Designing a minibinder against sigma-70

The binder in this study covers a mostly helical surface on the sigma-70 subunit of RNA polymerase, from the Terrabacteria group. Aromatic and small nonpolar side chains occupy the middle of the patch, with acidic ones around its rim. Nothing here was tested at the bench: all structures and effects on binding are computed.

The target sequence, possibly a single domain of the protein, is: MTYDDVLLLLEAPGLALRDLAAATERYERAFTRVAGGAIRYDKENVQGGGGDPDMPLIMVAQRSIELDEAQRAYTVAVEAAEHAIGILPDWRKQFVLASRYVDTPALTWPQIAEALGLSLRQTYRMKNNAINDICKMTDGRVLAAVS

The starting binder, 76 residues long, is: MSEEIEAAARTVIEELEKILEVAEELKAKGSKDKERKRELYDKSEALYESMAKAMKGPLLREIRKLFGRILLALAA

Predicted structure:
């Protein structure tokens, strides 16, 4: 994998978490309309021109599917990132990458630096070294040895 | 994950929670007891490293978060 490939893989959990939060909000809003709209049930003439009386329930079902898809995507992103990080033999490099990109809530770079007793510059260098190590170890020769 | 590794992970969580409580007390008091802080750091590191070598998944993430909180408390 290239440096940018590894960085994209590391950033994927955070992006998927944002997508999951959005899907959760959309589901909750759709569910609220069903709960709040129960007394509208007897307005059947709303059917004209596309006013499907089942639309609120159809939306809940659609948002539930989207929520399940977002949950699975988040799980896949976390597992892929953890697998790449788990290749590293150095627990400090693992900690830097996982605490920043995988764990929730994410630690900030200053918090990681403080935790490890490093400067910010040393922390960024450790991050870059960790990503470069993953690049080397995910070369086709290294991956073949694992399988 | 094996039942034995999962049980070990939960024991490690309990130990890290105890260490975190002590680390937070030292932080709250403004303690400068470097020897005590080093002892807590070394124990926490050994527990984390042993689990990081043995497992992946939600329990390791919980262990890592506890370890991070301990490190931050001891750094203060």
């Amino acid at each position: 994998m290239t440096y940018d490939d590894v960085l994209l893989l590391l950033e994927a959990p955070g992006l998927a978490l944002r997508d999951l939060a959005a899907a959760t909000e959309r589901y909750e809003r759709a569910f609220t309309r069903v709960a709040g709209g129960a007394i509208r049930y007897d307005k059947e003439n709303v059917q004209g021109g596309g006013g499907d009386p089942d639309m609120p329930l159809i939306m809940v079902a659609q948002r539930s599917i989207e929520l399940d898809e977002a949950q699975r995507a988040y799980t896949v992103a976390v597992e892929a990132a953890e697998h790449a990080i788990g290749i590293l033999p150095d627990w400090r490099k693992q900690f830097v990458l996982a605490s920043r990109y995988v764990d929730t809530p994410a630690l900030t770079w200053p918090q990681i630096a403080e935790a490890l007793g490093l400067s910010l510059r040393q922390t960024y260098r450790m991050k870059n070294n960790a990503i470069n190590d993953i690049c080397k170890m995910t070369d086709g020769r290294v991956l073949a040895a694992v399988s | 994950m094996s039942e034995e590794i999962e049980a070990a992970a939960r024991t490690v969580i309990e130990e890290l929670e105890k260490i975190l409580e002590v680390a937070e007390e030292l932080k709250a008091k403004g303690s400068k007891d470097k020897e005590r802080k080093r002892e807590l750091y070394d124990k926490s590191e050994a527990l984390y490293e042993s689990m990081a070598k043995a497992m992946k998944g939600p329990l390791l993430r919980e262990i890592r978060k506890l370890f991070g909180r301990i490190l931050l408390a001891l750094a203060a």

The binder's second helix lies against target W91 through E45, Y48 and E49, and K56 in the following loop reaches target H83. On the binder's third helix, R61, R64 and K65 meet the target's acidic E82 and D103, F67 rests on W91 and F95, and L71, L72 and A75 cover the stretch from Q111 to A115. Each candidate is made from the best design so far, the incumbent, and compared with it.

The first candidate carries L71I, which is predicted to be deleterious. Leucine and isoleucine both pack on target A115. Elsewhere, binder Y41 loses a hydrogen bond to target R92, while binder K56 and L72 pick up packing. The contacts give no clear cause, though isoleucine's branch near the backbone may suit this helix less well.

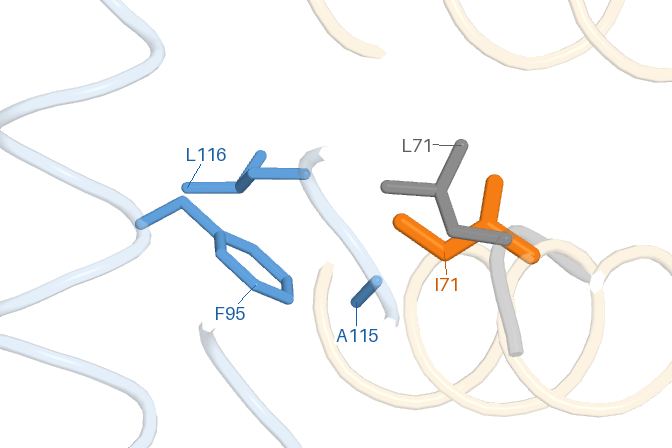
L71I near target F95, A115 and L116, with the old side chain in gray, the new one in orange and target residues in blue. Only one of the repeated predictions is pictured each time, with dashes for its possible hydrogen bonds; a bond that most other predictions lack is treated as absent in the text.

A52K, in the second helix, brings a large predicted loss. The alanine only grazes target Q94, whereas lysine packs on W91 and hydrogen-bonds to the backbone of P89. Added contacts evidently do not guarantee a better design, and a long, charged side chain may be awkward to accommodate here.

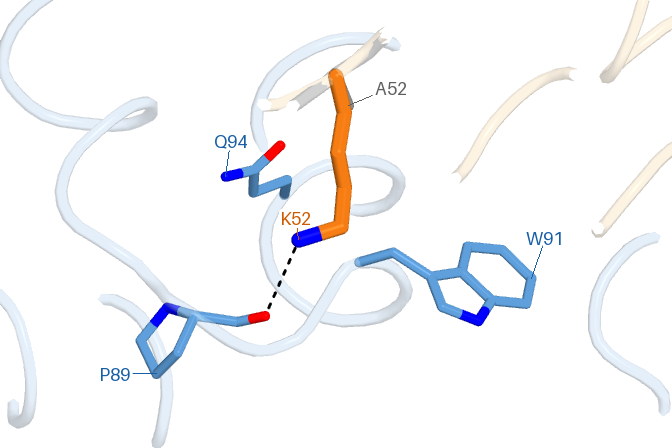
A52K with target P89, W91 and Q94.

R61N is predicted to be strongly deleterious. The arginine on the third helix packs against target E82 and forms a salt bridge with it. Asparagine is shorter and uncharged, so the charge pair is a likely casualty, but the complex is modelled too uncertainly to read any new contacts.

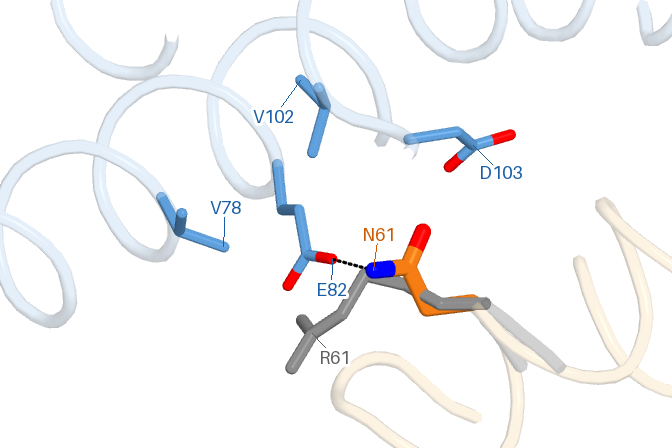
R61N with target V78, E82, V102 and D103.

For L72Y, the prediction is a large loss. The leucine nestles against target Q111, E114 and A115. With tyrosine the binder cannot be placed reliably, so it is only an inference that the rigid ring fits this spot poorly.

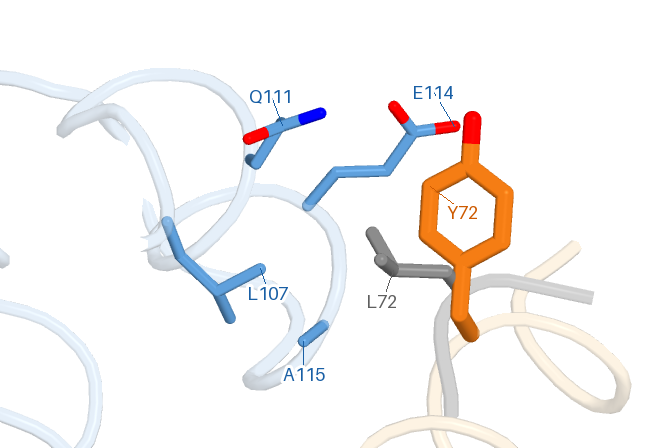
L72Y with target L107, Q111, E114 and A115.

K56R, in the loop between the second and third helices, is predicted to be beneficial. Lysine hydrogen-bonds to target H83, and arginine packs against that residue instead. The replacement keeps the positive charge and adds a flat guanidinium group, which may lie better against the target. This candidate becomes the incumbent.

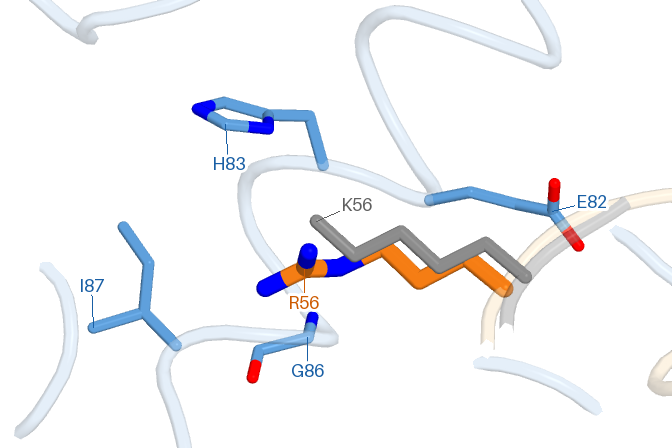
K56R with target E82, H83, G86 and I87.

Combining A52S with L72F gives a large predicted loss. Serine, like alanine, just brushes target Q94. Phenylalanine keeps the leucine's packing on Q111 and E114 but loses A115. The visible change is at position 72, although this pair alone cannot show which replacement is responsible.

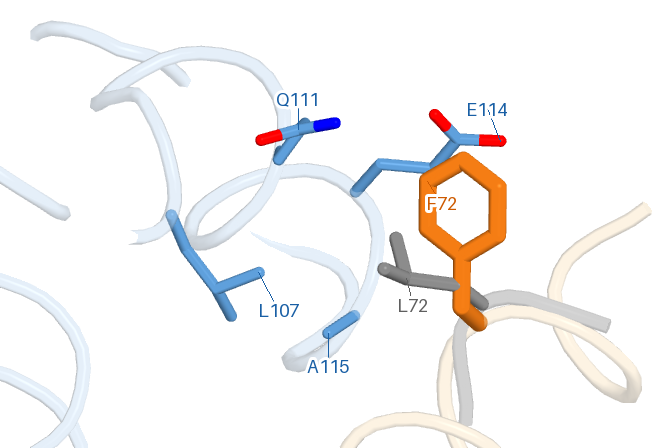
L72F with target L107, Q111, E114 and A115.

The next candidate pairs E49D with A52S and is predicted to be beneficial. Aspartate packs on target W91 as glutamate did, and serine now lightly touches W91 as well as Q94. These small shifts do not explain the result, and neither replacement can take the credit alone. Both join K56R in the new incumbent, where binder R56 is modelled against target G86 and binder R61 also touches target V78.

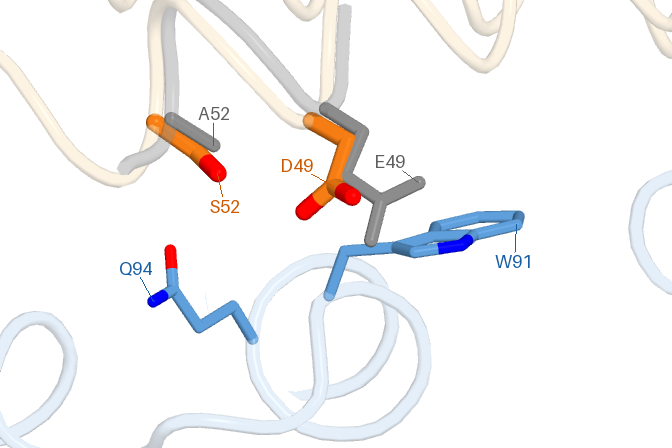
E49D and A52S with target W91 and Q94.

On its own, L72F is predicted to be strongly deleterious. The ring retains the leucine's partners and adds target L107, but farther away binder R61 loses its packing on V78 and binder R64 its salt bridge to E82. The larger side chain may shift the whole third helix. Every aromatic replacement at 72 has now accompanied a large predicted loss, making L72F the likely culprit in the earlier pair.

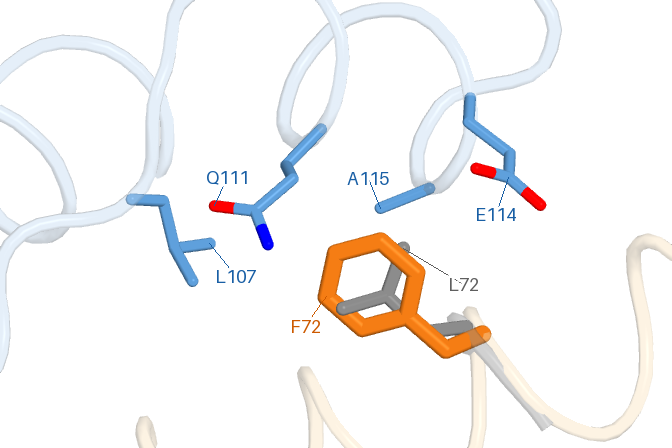
L72F with target L107, Q111, E114 and A115.

A predicted loss follows from D49N. Both side chains pack on target W91, so the contacts offer no explanation. Asparagine has nearly the same shape as aspartate without the negative charge, which suggests that the charge is useful here.

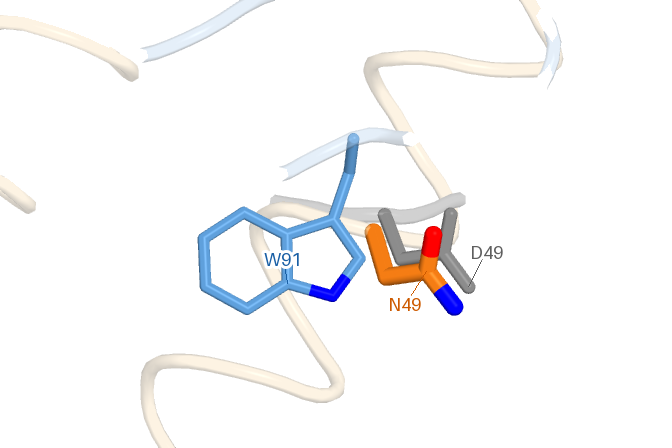
D49N with target W91.

D49N together with R56H yields a large predicted loss. Asparagine now scarcely reaches target W91. Arginine packed on target G86 and hydrogen-bonded to its backbone, while the shorter, mostly neutral histidine makes no lasting contact. Binder Y41 gains a hydrogen bond to target R92, without rescuing the design. The drop exceeds that of D49N alone, so R56H probably adds to the cost.

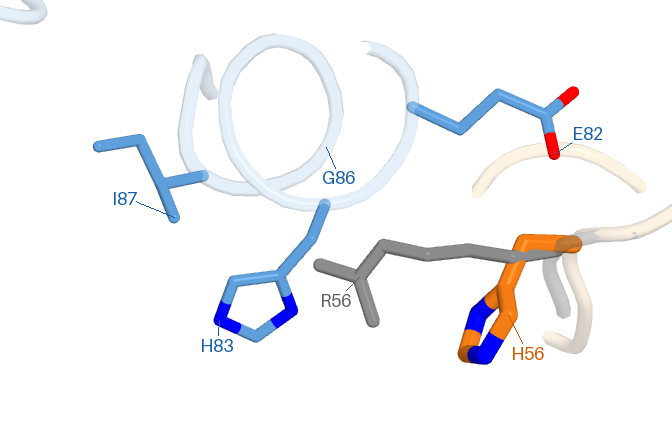
R56H with target E82, H83, G86 and I87.

E45R, on the second helix, is predicted to be highly deleterious. Glutamate both packs on target W91 and hydrogen-bonds to it, presumably through the indole NH. Arginine keeps the packing but cannot accept that bond. It also puts a positive charge near target R92, which may add repulsion.

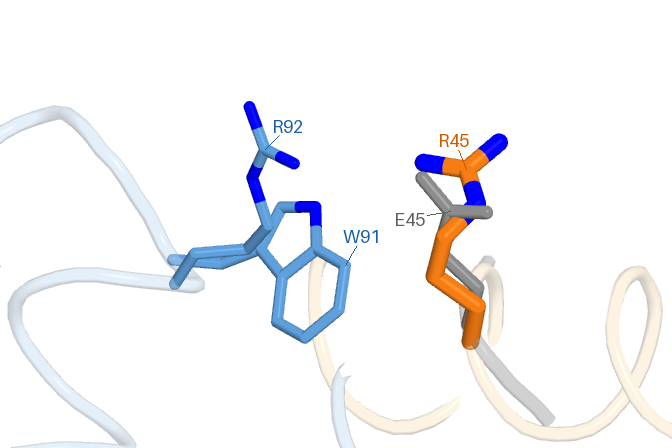
E45R with target W91 and R92.

With D49N and R61M, the predicted loss is large. Methionine preserves the arginine's packing on target V78 but gives up all contact with E82, including the salt bridge. Asparagine at 49 only skims W91, and binder R56 comes away from G86. Since D49N alone costs less, a greasy chain seems an inadequate substitute for the charged one at 61.

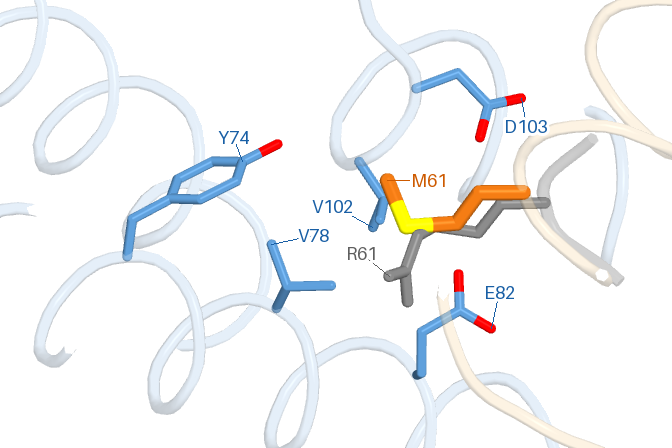
R61M with target Y74, V78, E82, V102 and D103.

R56P leads to a large predicted loss. Arginine's packing and backbone hydrogen bond at target G86 disappear, and proline finds no stable partner. Binder D49 also loses its packing on W91. Proline lacks the reach of arginine and restricts the backbone, so it may reshape the loop as well.

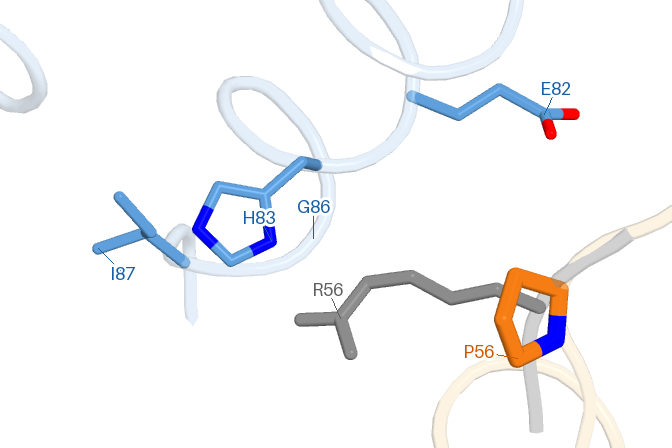
R56P with target E82, H83, G86 and I87.

Near the end of the third helix, A75F is predicted to be strongly deleterious. Alanine packs on target E114, yet the much larger phenylalanine makes only glancing contact with E114 and A115. Binder A76 moves onto E114 and binder Y41 bonds to R92, while binder D49 slips off W91. This rearrangement suggests that the ring disturbs a close fit.

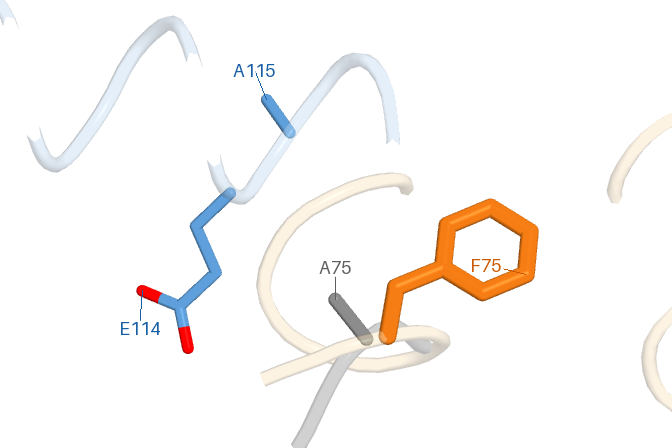
A75F with target E114 and A115.

The prediction for R61Q is a large loss. Glutamine hydrogen-bonds to target E82, but lacks the arginine's salt bridge and its packing on V78 and E82. Asparagine, methionine and glutamine have all fared badly here, pointing to a need for both length and positive charge.

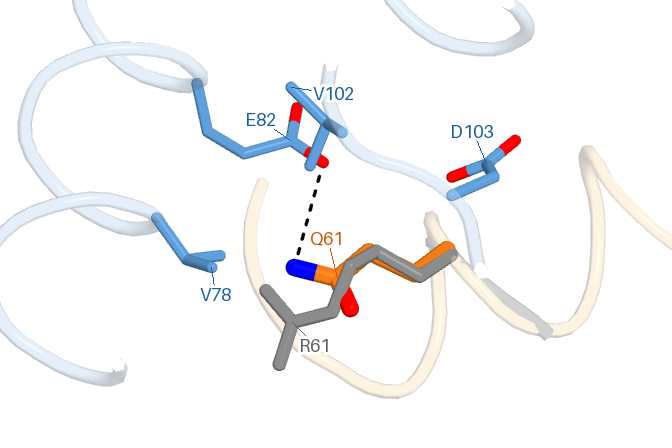
R61Q with target V78, E82, V102 and D103.

S52T produces a predicted gain. Serine merely grazes target W91 and Q94, whereas threonine packs on Q94. Its extra methyl group plausibly fills a small gap without the length or charge of the lysine tried earlier. This candidate becomes the incumbent.

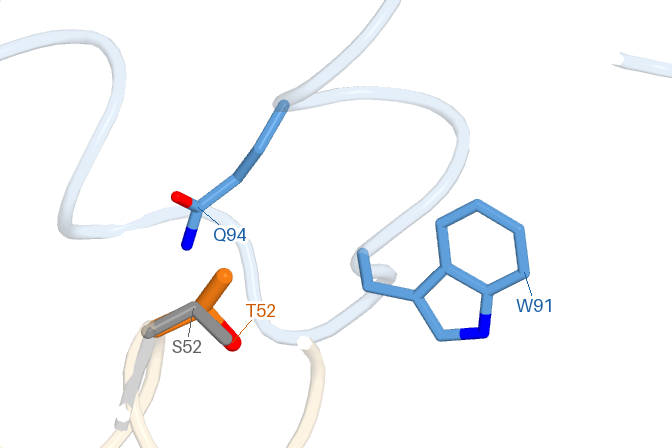
S52T with target W91 and Q94.

That design is the best overall, carrying E49D, A52T and K56R relative to the start. It represents a large predicted gain, and its interface is modelled with confidence.

The final sequence is: MSEEIEAAARTVIEELEKILEVAEELKAKGSKDKERKRELYDKSEALYDSMTKAMRGPLLREIRKLFGRILLALAA

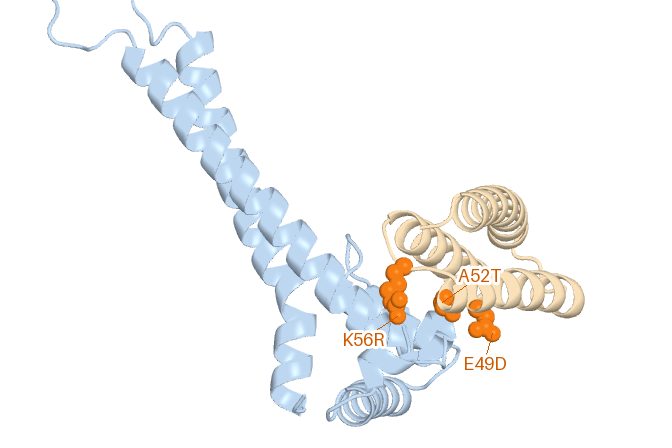
The final complex, with the target in pale blue, the binder in pale orange and side chains that differ from the start as orange spheres.

The predictions favor a binder that surrounds target W91 and meets the acidic rim with long, positive side chains. Around W91, they favor a hydrogen-bond acceptor such as glutamate at binder position 45, aspartate over asparagine at 49, and a compact threonine at 52 against target Q94. Arginine is preferred at 56, beside target H83 and G86, and at 61, where it spans target V78 and E82. Binder Y48 and F67 also pack on W91, and binder R64 and K65 engage target D103, though none of these was varied.

Against the target helix bearing Q111, E114 and A115, the predictions favor leucines at binder positions 71 and 72 and alanine at 75. They argue against aromatic rings at 72 or 75, isoleucine at 71, arginine at 45, lysine at 52, proline and probably histidine at 56, and uncharged side chains at 61.